Shaping a nanobody against a Toprim domain protein

The starting design was a nanobody whose three binding loops all reached its target, a Toprim domain-containing protein from Candidatus Woesearchaeota. Every structure and binding outcome described here came from computation, and none was measured.

The target sequence was: MVAVEDKVFVEDALMRLRDSGMLVIVEGPKDEVALRALGIERVVHLRGNLVLFSEQVAAVADEVALLTDLDAEGKKLYGQLSQHLSRNGVRVDNKFRNVLFRHSTLRQIEGMVGYLGRNATD

The starting nanobody was: QVQLQESGGGLVQAGGSLRLSCAASERIFSTYSMGWFRQGPGKEREFAAAILRKGGITYYADSVKGRFTISRDNDKNTVYLQMNSLKPDDTAVYYCAAGDPIAVDGSDEGFRPDYWGQGTQVTVSS

The two are predicted to dock like this:
């Protein structure tokens, strides 16, 4: 019952992220596969130098959701990348990320499909 | 519903020029960066050119750099590929594409389009 309510909050936040059409940035290709399986259309993963990556993001988007892993190393990367994106005029939306912290035990974004009880059949 | 529609393909002599057009829906054009890929006979589809959504920034494959120019007309939701100094090796089906380039240099590894047109044939004769 508590777990059911938490999953409802996460599912609602996922729906809002999907419907926003916002570009979502993740750490790696497995994270990207996971989010695309959940219906997120615009997903890219981090590549190369953070400075150059952030400049390229600024050339394609005004606003992003940034979903690094939720462990200690992912939090550090979030801070670094958020700073570079902001310097390039890109707004970082953190609503979904905050819901994951508040309402889930998920730490690795690539595990989100299994966490939500969805079958990653393909 | 057609979201990307190419036109302007055809037969041209080597050394000649051709201009391809891609009409995009307003949603696609306003959301994504645009590009062109091509697939020659018996070859895999390869990146040719991209124009990013913002700032007029462009990327080209080495094989077309200096000969091809990508541009956009925001009033018509249309992307163009001006192809000059055409060679028989440029013979291919050219596809308009839309997506978010994710690589530092906009290579085919970093540009994974979400939307594709039907393609237009370009044939360069000797």
């Amino acid at each position: 019952m508590v777990a059911v309510e938490d999953k409802v909050f996460v599912e609602d936040a996922l729906m809002r992220l999907r419907d926003s059409g916002m570009l979502v940035i993740v750490e790696g290709p497995k994270d990207e596969v996971a989010l695309r399986a959940l219906g997120i259309e615009r997903v890219v993963h981090l590549r190369g130098n953070l400075v150059l990556f952030s400049e390229q993001v600024a050339a394609v988007a005004d606003e992003v959701a940034l979903l690094t892993d939720l462990d200690a190393e992912g939090k550090k990367l979030y801070g670094q990348l958020s700073q570079h994106l902001s310097r390039n005029g890109v707004r970082v939306d953190n609503k979904f990320r905050n819901v994951l912290f508040r309402h889930s035990t998920l730490r690795q974004i690539e595990g989100m499909v299994g966490y939500l009880g969805r079958n990653a059949t393909d | 519903q057609v979201q990307l529609q190419e036109s302007g393909g055809g037969l041209v002599q080597a050394g000649g020029s051709l201009r391809l057009s891609c009409a995009a829906s307003e949603r696609i054009f306003s959301t994504y960066s645009m590009g062109w890929f091509r697939q020659g006979p018996g070859k895999e589809r390869e990146f040719a050119a991209a124009i990013l959504r913002k700032g007029g920034i462009t990327y080209y494959a080495d094989s077309v750099k200096g000969r091809f120019t990508i541009s956009r007309d925001n009033d018509k939701n249309t992307v163009y590929l001006q192809m000059n100094s055409l060679k028989p090796d440029d013979t291919a089906v050219y596809y308009c594409a839309a997506g978010d380039p994710i690589a530092v240099d906009g290579s085919d590894e970093g540009f994974r389009p979400d939307y594709w047109g039907q393609g237009t044939q370009v044939t360069v004769s000797s």

Residues are numbered sequentially along each chain, without an antibody numbering scheme. In CDR1, the binder's Thr31 and Tyr32 lay against target Arg42, and Tyr32 hydrogen-bonded to target Glu41. In CDR2, binder Leu52, Arg53 and Lys54 gathered around the end of a helix, at target Ala58 to Asp62, while binder Tyr59 hydrogen-bonded to target Gln56.

CDR3 covered a wider area. The binder's Asp100, Arg112 and Asp114 formed salt bridges with the target's Arg42, Glu32 and Arg36, respectively. Binder Ile102 and Val104 rested on target Val44 and Leu52, and binder Tyr115 hydrogen-bonded to target Glu41. Each variant carried one mutation in the binder and was compared with the incumbent, the best design up to that point.

The first variant changed arginine 53 to methionine in CDR2, and predicted binding was weaker. The arginine had lain against target Val60 and hydrogen-bonded to its backbone. Methionine is similarly long and flexible, but its side chain cannot donate a hydrogen bond, which may explain the loss. The variant could not be placed reliably on the target, so its own contacts were unknown.

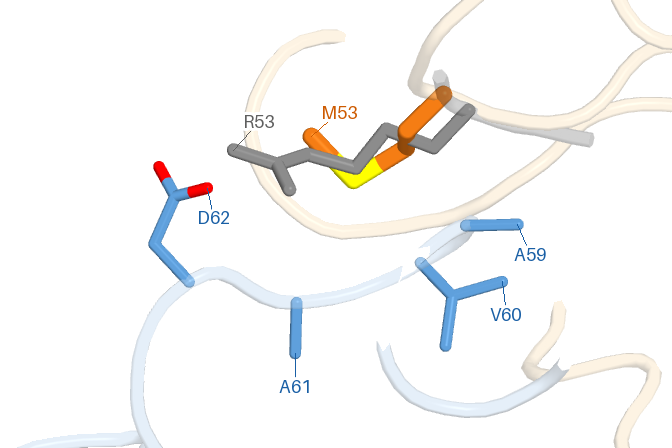
Arginine 53 to methionine near target Ala59 to Asp62, with the old side chain in gray, the new one in orange and target residues in blue. These views use one predicted model apiece and draw its polar contacts as dashes; the discussion ignores those that don't recur across predictions.

Changing arginine 112 to tyrosine in CDR3 left predicted binding about the same. The salt bridge to target Glu32 disappeared, and the tyrosine found no lasting partner. Elsewhere, binder Arg27 paired with target Glu41 and binder Lys54 settled against target Ala61 and Asp62, while binder Ala103 lost its backbone hydrogen bond to target Gln56. These shifts may have offset one another.

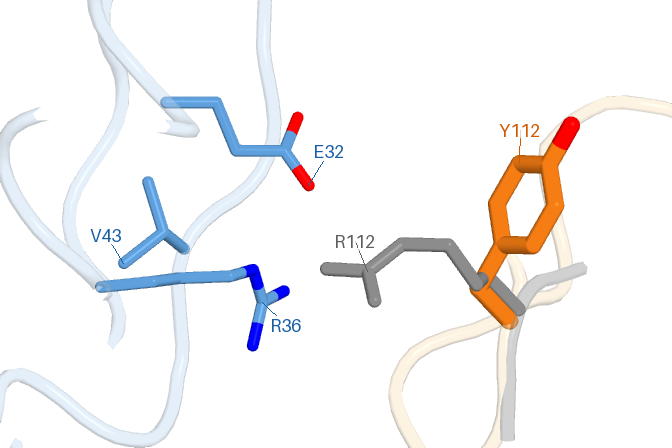
Arginine 112 to tyrosine, with target Glu32, Arg36 and Val43.

Serine 30 to arginine, in CDR1, made no appreciable difference to the modelled interface. Neither side chain kept in contact with the target, so the added charge apparently had nothing to pair with.

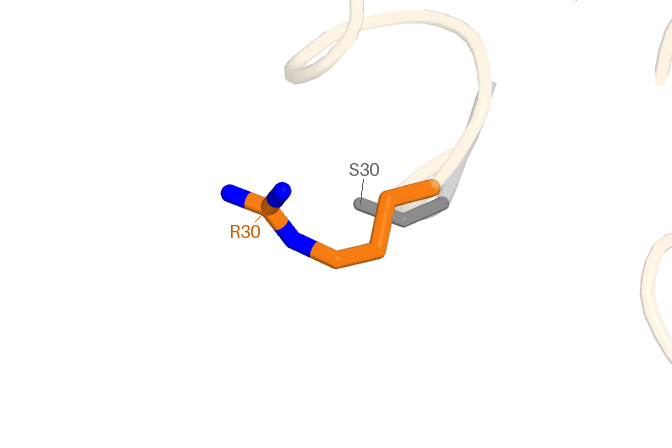
Serine 30 to arginine, with no target residue close enough to draw.

With valine 104 changed to histidine in CDR3, predicted binding again held level. Valine had leaned on target Leu52 and hydrogen-bonded through its backbone to target Gln56. The more polar histidine only grazed Gln56, and binder Tyr59 also lost its bond to that glutamine. The contacts did not explain why this cost so little.

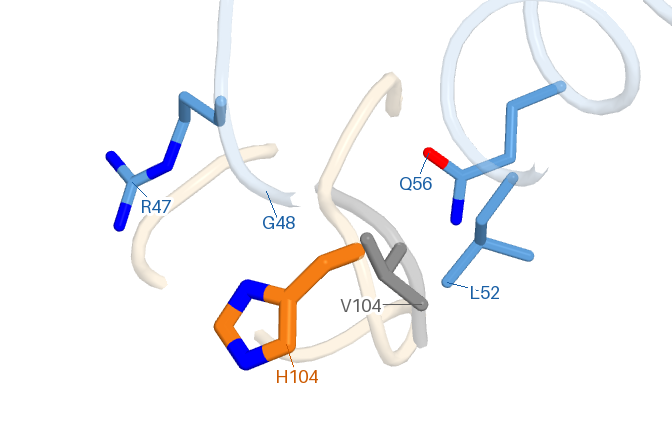
Valine 104 to histidine, with target Arg47, Gly48, Leu52 and Gln56.

Serine 33 to threonine, in CDR1, brought a large predicted loss. The serine had only brushed target Val60, and the variant had no dependable binding orientation. Threonine keeps the hydroxyl and adds just a methyl group, so one possibility is that the site had no room for a branched side chain.

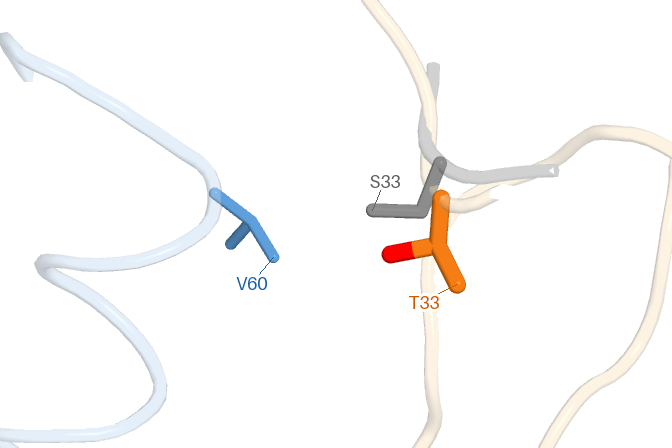
Serine 33 to threonine, beside target Val60.

The modelled interface deteriorated sharply when aspartate 100, in CDR3, became isoleucine. The aspartate had sat against target Leu23 while forming a salt bridge with target Arg42. A hydrophobic residue might seem a good neighbor for leucine, but it offers the arginine no countercharge. No convincing complex emerged.

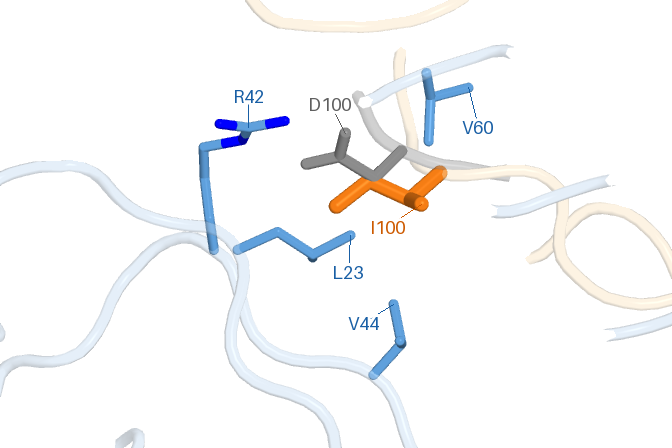
Aspartate 100 to isoleucine, with target Leu23, Arg42, Val44 and Val60.

Lysine 54 to methionine, in CDR2, was predicted to diminish binding greatly. The lysine had lain on target Ala59, shared a backbone hydrogen bond with it, donated another to the backbone of target Ala58 and formed a salt bridge with target Asp62. Exposed carbonyls at the end of a helix suit a positive group, especially with an acid nearby. Methionine lacks that charged tip, a likely reason the variant's placement became uncertain.

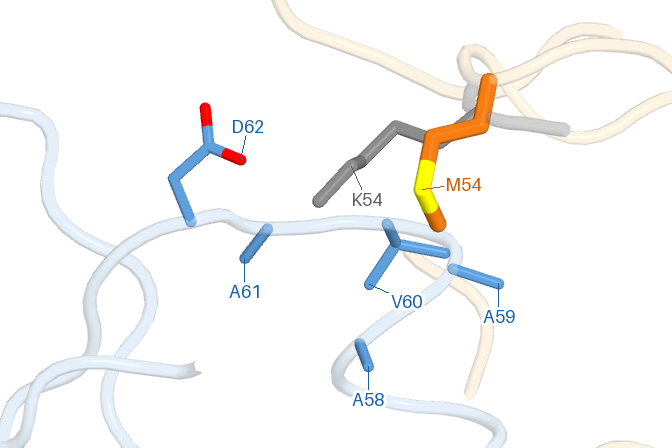
Lysine 54 to methionine, with the variant laid onto the earlier design's pose beside target Ala58 to Asp62.

Aspartate 100 to asparagine gave far weaker predicted binding. No trustworthy pose was found, although asparagine nearly matches aspartate in shape and can still form hydrogen bonds. This pointed to the negative charge facing target Arg42 as the feature that mattered.

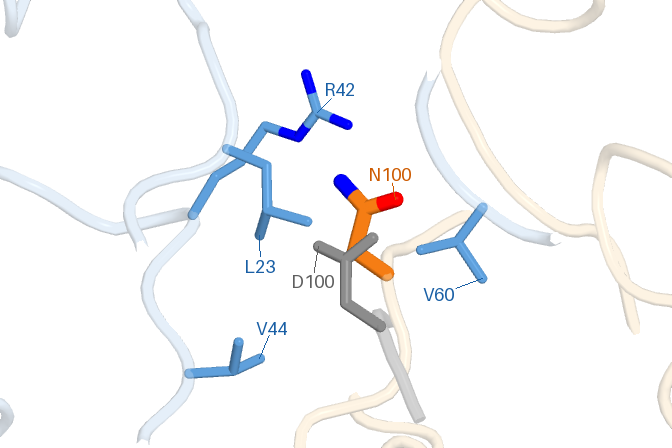
Aspartate 100 to asparagine, with target Leu23, Arg42, Val44 and Val60.

Arginine 112 to lysine produced a predicted gain, and this variant became the incumbent. The lysine gave up the salt bridge to target Glu32 and made no persistent contact of its own, while binder Arg27 gained a salt bridge to target Glu41. Tyrosine had made the same exchange without benefit, so the new bridge was not a full explanation. Lysine may have disturbed the loop less, since binder Ala103 kept its bond to target Gln56.

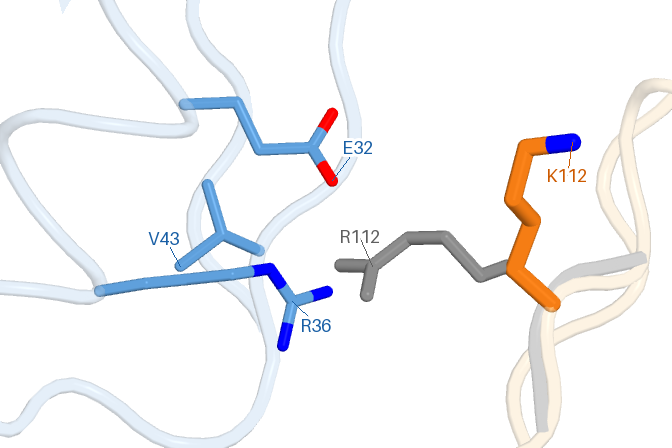
Arginine 112 to lysine, with target Glu32, Arg36 and Val43.

Aspartate 100 to asparagine was then tried alongside Lys112, and the predicted loss was again large. The incumbent's aspartate still touched target Leu23 and paired with target Arg42, whereas the neutral amide left the complex without a reliable arrangement. The apparent need for that charge had survived the change elsewhere in CDR3.

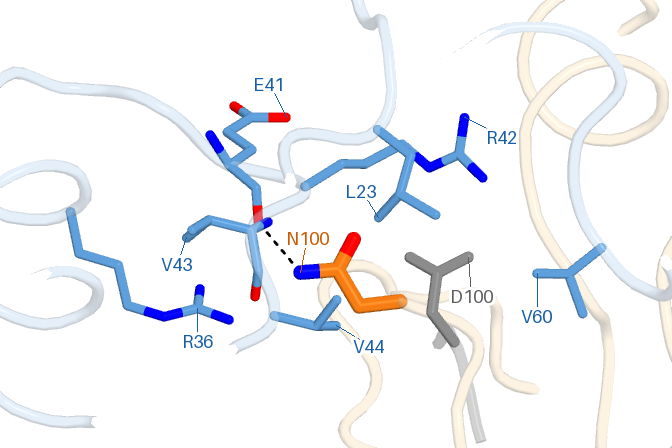
Aspartate 100 to asparagine in the Lys112 design, with target Leu23, Arg36, Glu41 to Val44 and Val60.

When aspartate 114 was changed to asparagine in CDR3, the modelled interface improved, and the mutation was carried forward with Lys112. A salt bridge to target Arg36 gave way to a hydrogen bond with the backbone of target Glu41, although binder Val104 slipped off target Arg47 and Leu52. An amide can donate a hydrogen bond and avoids putting negative charge near a glutamate, and either property could have helped. The same substitution thus had opposite effects at binder positions 100 and 114.

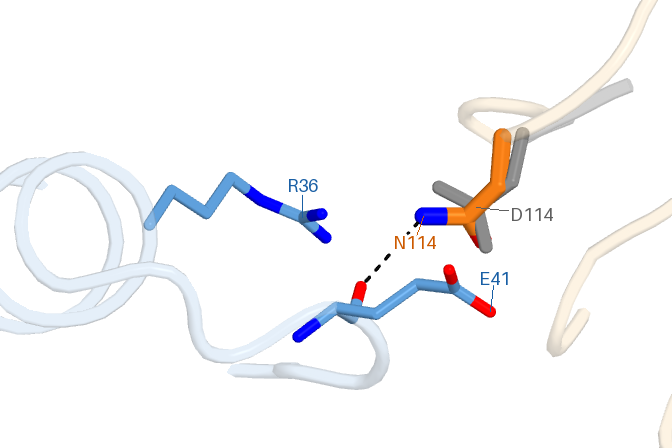
Aspartate 114 to asparagine, with target Arg36 and Glu41.

Aspartate 108 to proline, also in CDR3, was predicted to boost binding, and it joined Lys112 and Asn114 in the incumbent. Neither residue held a contact with the target. Yet binder Val104 returned to target Leu52, and binder Tyr59 recovered a hydrogen bond to target Gln56 that the previous incumbent had lacked. Proline restricts the backbone, so it may have acted indirectly by steadying the loop, though removing the charge could also have contributed.

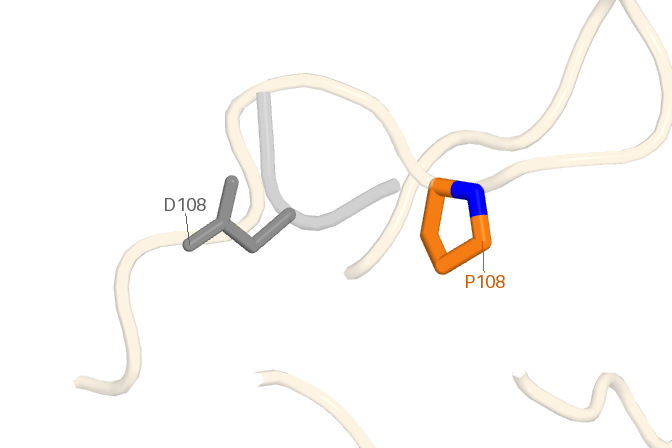
Aspartate 108 to proline, with the old binder laid onto the new pose and no target residue near enough to draw.

Predicted binding was much weaker after tyrosine 32, in CDR1, was changed to glycine. The tyrosine had hydrogen-bonded to target Glu41 and lain against target Arg42. Glycine removes both the hydroxyl and the ring and makes the backbone more flexible, any of which could explain why no well-defined complex was obtained.

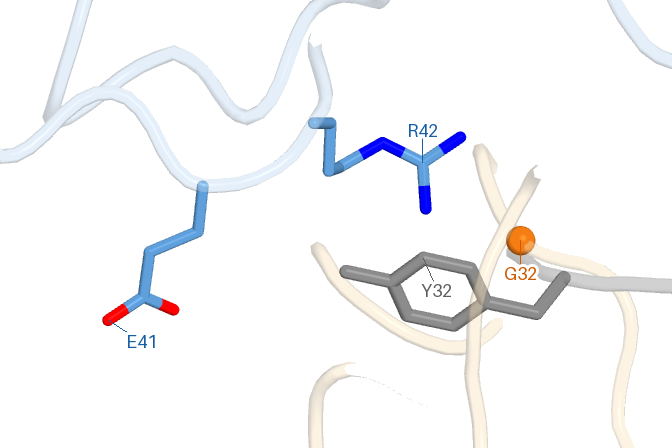
Tyrosine 32 to glycine, with target Glu41 and Arg42.

Serine 33 to alanine made the modelled interface deteriorate markedly. The faint contact with target Val60 vanished, and binder Lys54 lost its backbone hydrogen bond to target Ala59. Crowding could not account for this, since alanine is smaller than serine. Together with the threonine result, it suggested that both small size and the hydroxyl mattered, perhaps for holding the neighboring loops in place.

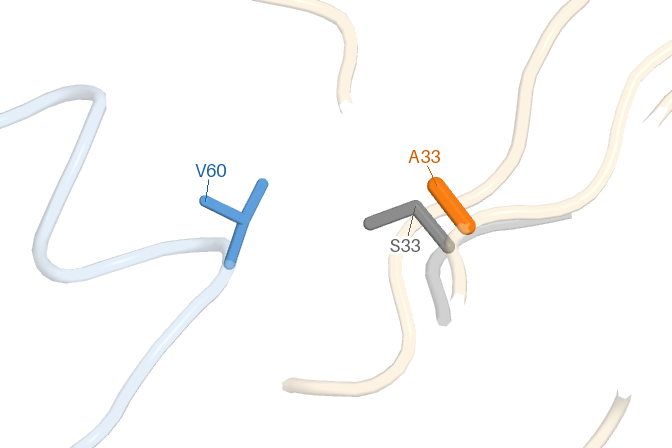
Serine 33 to alanine, beside target Val60.

Tyrosine 32 to glutamate led to a steep predicted loss. The variant's position on the target was unresolved. An acid might in principle pair with target Arg42, but it gives up the ring that lay against that residue and puts a like charge near target Glu41, the tyrosine's hydrogen-bond partner. As with glycine, losing the aromatic ring and its hydroxyl was a plausible cause.

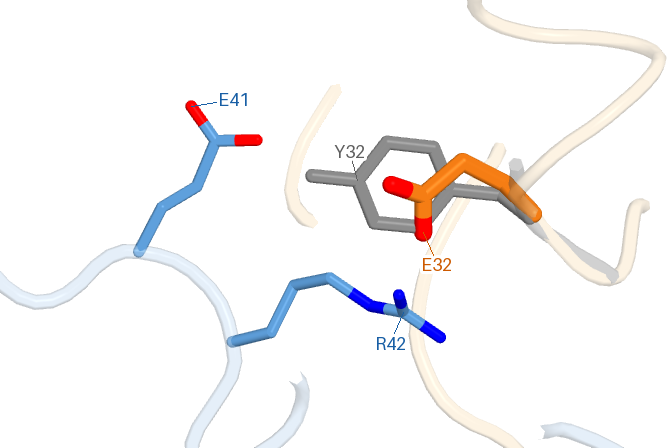
Tyrosine 32 to glutamate, with the variant laid onto the earlier design's pose beside target Glu41 and Arg42.

Aspartate 100 to methionine was predicted to diminish binding severely. No credible pose replaced the one in which aspartate met target Leu23 and Arg42. Branched, polar and flexible replacements had now all fared alike, and what they shared was the absence of a negative charge.

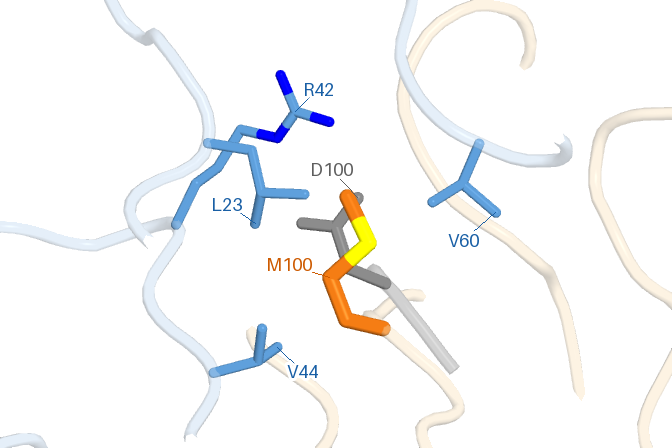
Aspartate 100 to methionine, with target Leu23, Arg42, Val44 and Val60.

Tyrosine 115 to leucine, at the end of CDR3, weakened predicted binding. The tyrosine had both rested on target Glu41 and hydrogen-bonded to it. Leucine, shorter and without a hydroxyl, made no sustained contact, and binder Val104 lost its hold on target Leu52. The tyrosine's reach and polar tip probably suited this acidic site better.

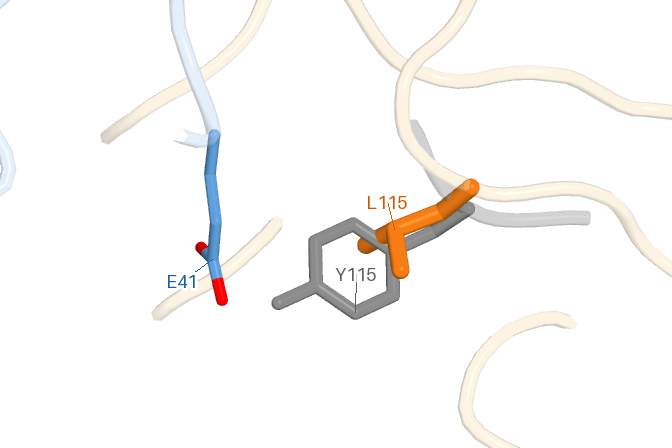
Tyrosine 115 to leucine, beside target Glu41.

The best design overall therefore combined arginine 112 to lysine, aspartate 114 to asparagine and aspartate 108 to proline, all in CDR3. Its predicted binding was far stronger than that of the starting design, though confidence in the modelled interface was only moderate.

Its sequence was: QVQLQESGGGLVQAGGSLRLSCAASERIFSTYSMGWFRQGPGKEREFAAAILRKGGITYYADSVKGRFTISRDNDKNTVYLQMNSLKPDDTAVYYCAAGDPIAVDGSPEGFKPNYWGQGTQVTVSS

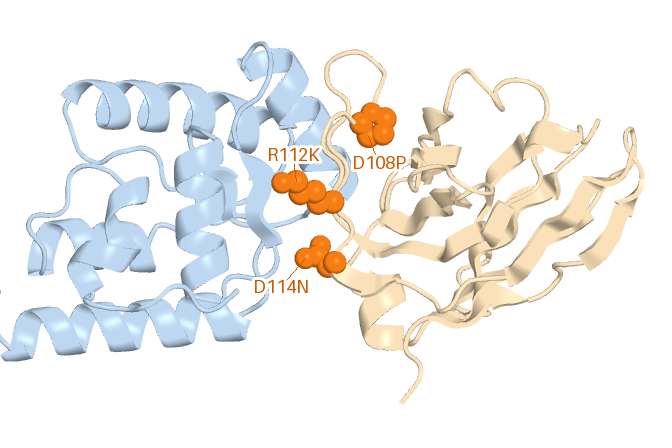
The final complex, with the target in pale blue, the binder in pale orange and the side chains that differ from the start as orange spheres.

For this target, the predictions favored a binder that met target Glu41 and Arg42 with an aspartate at position 100, tyrosines at 32 and 115, and a neutral amide at 114. At the helix end running into target Asp62, they favored positive hydrogen-bond donors, Arg53 and Lys54, with serine retained at binder position 33. Binder Ile102 lay among target Val44, Phe53, Gln56 and Val57 in the final model, making a hydrophobic side chain a reasonable choice there, although no alternative was tried.

The predictions argued against neutralizing binder position 100, putting methionine at 53 or 54, removing either of those tyrosines, or making even small changes at 33. Binder positions 30 and 104 tolerated the substitutions tried, and the salt bridges to target Glu32 and Arg36 appeared dispensable. Where CDR3 made no steady contact with the target, the predictions favored proline at 108 and lysine at 112, possibly because they helped the rest of the loop sit well.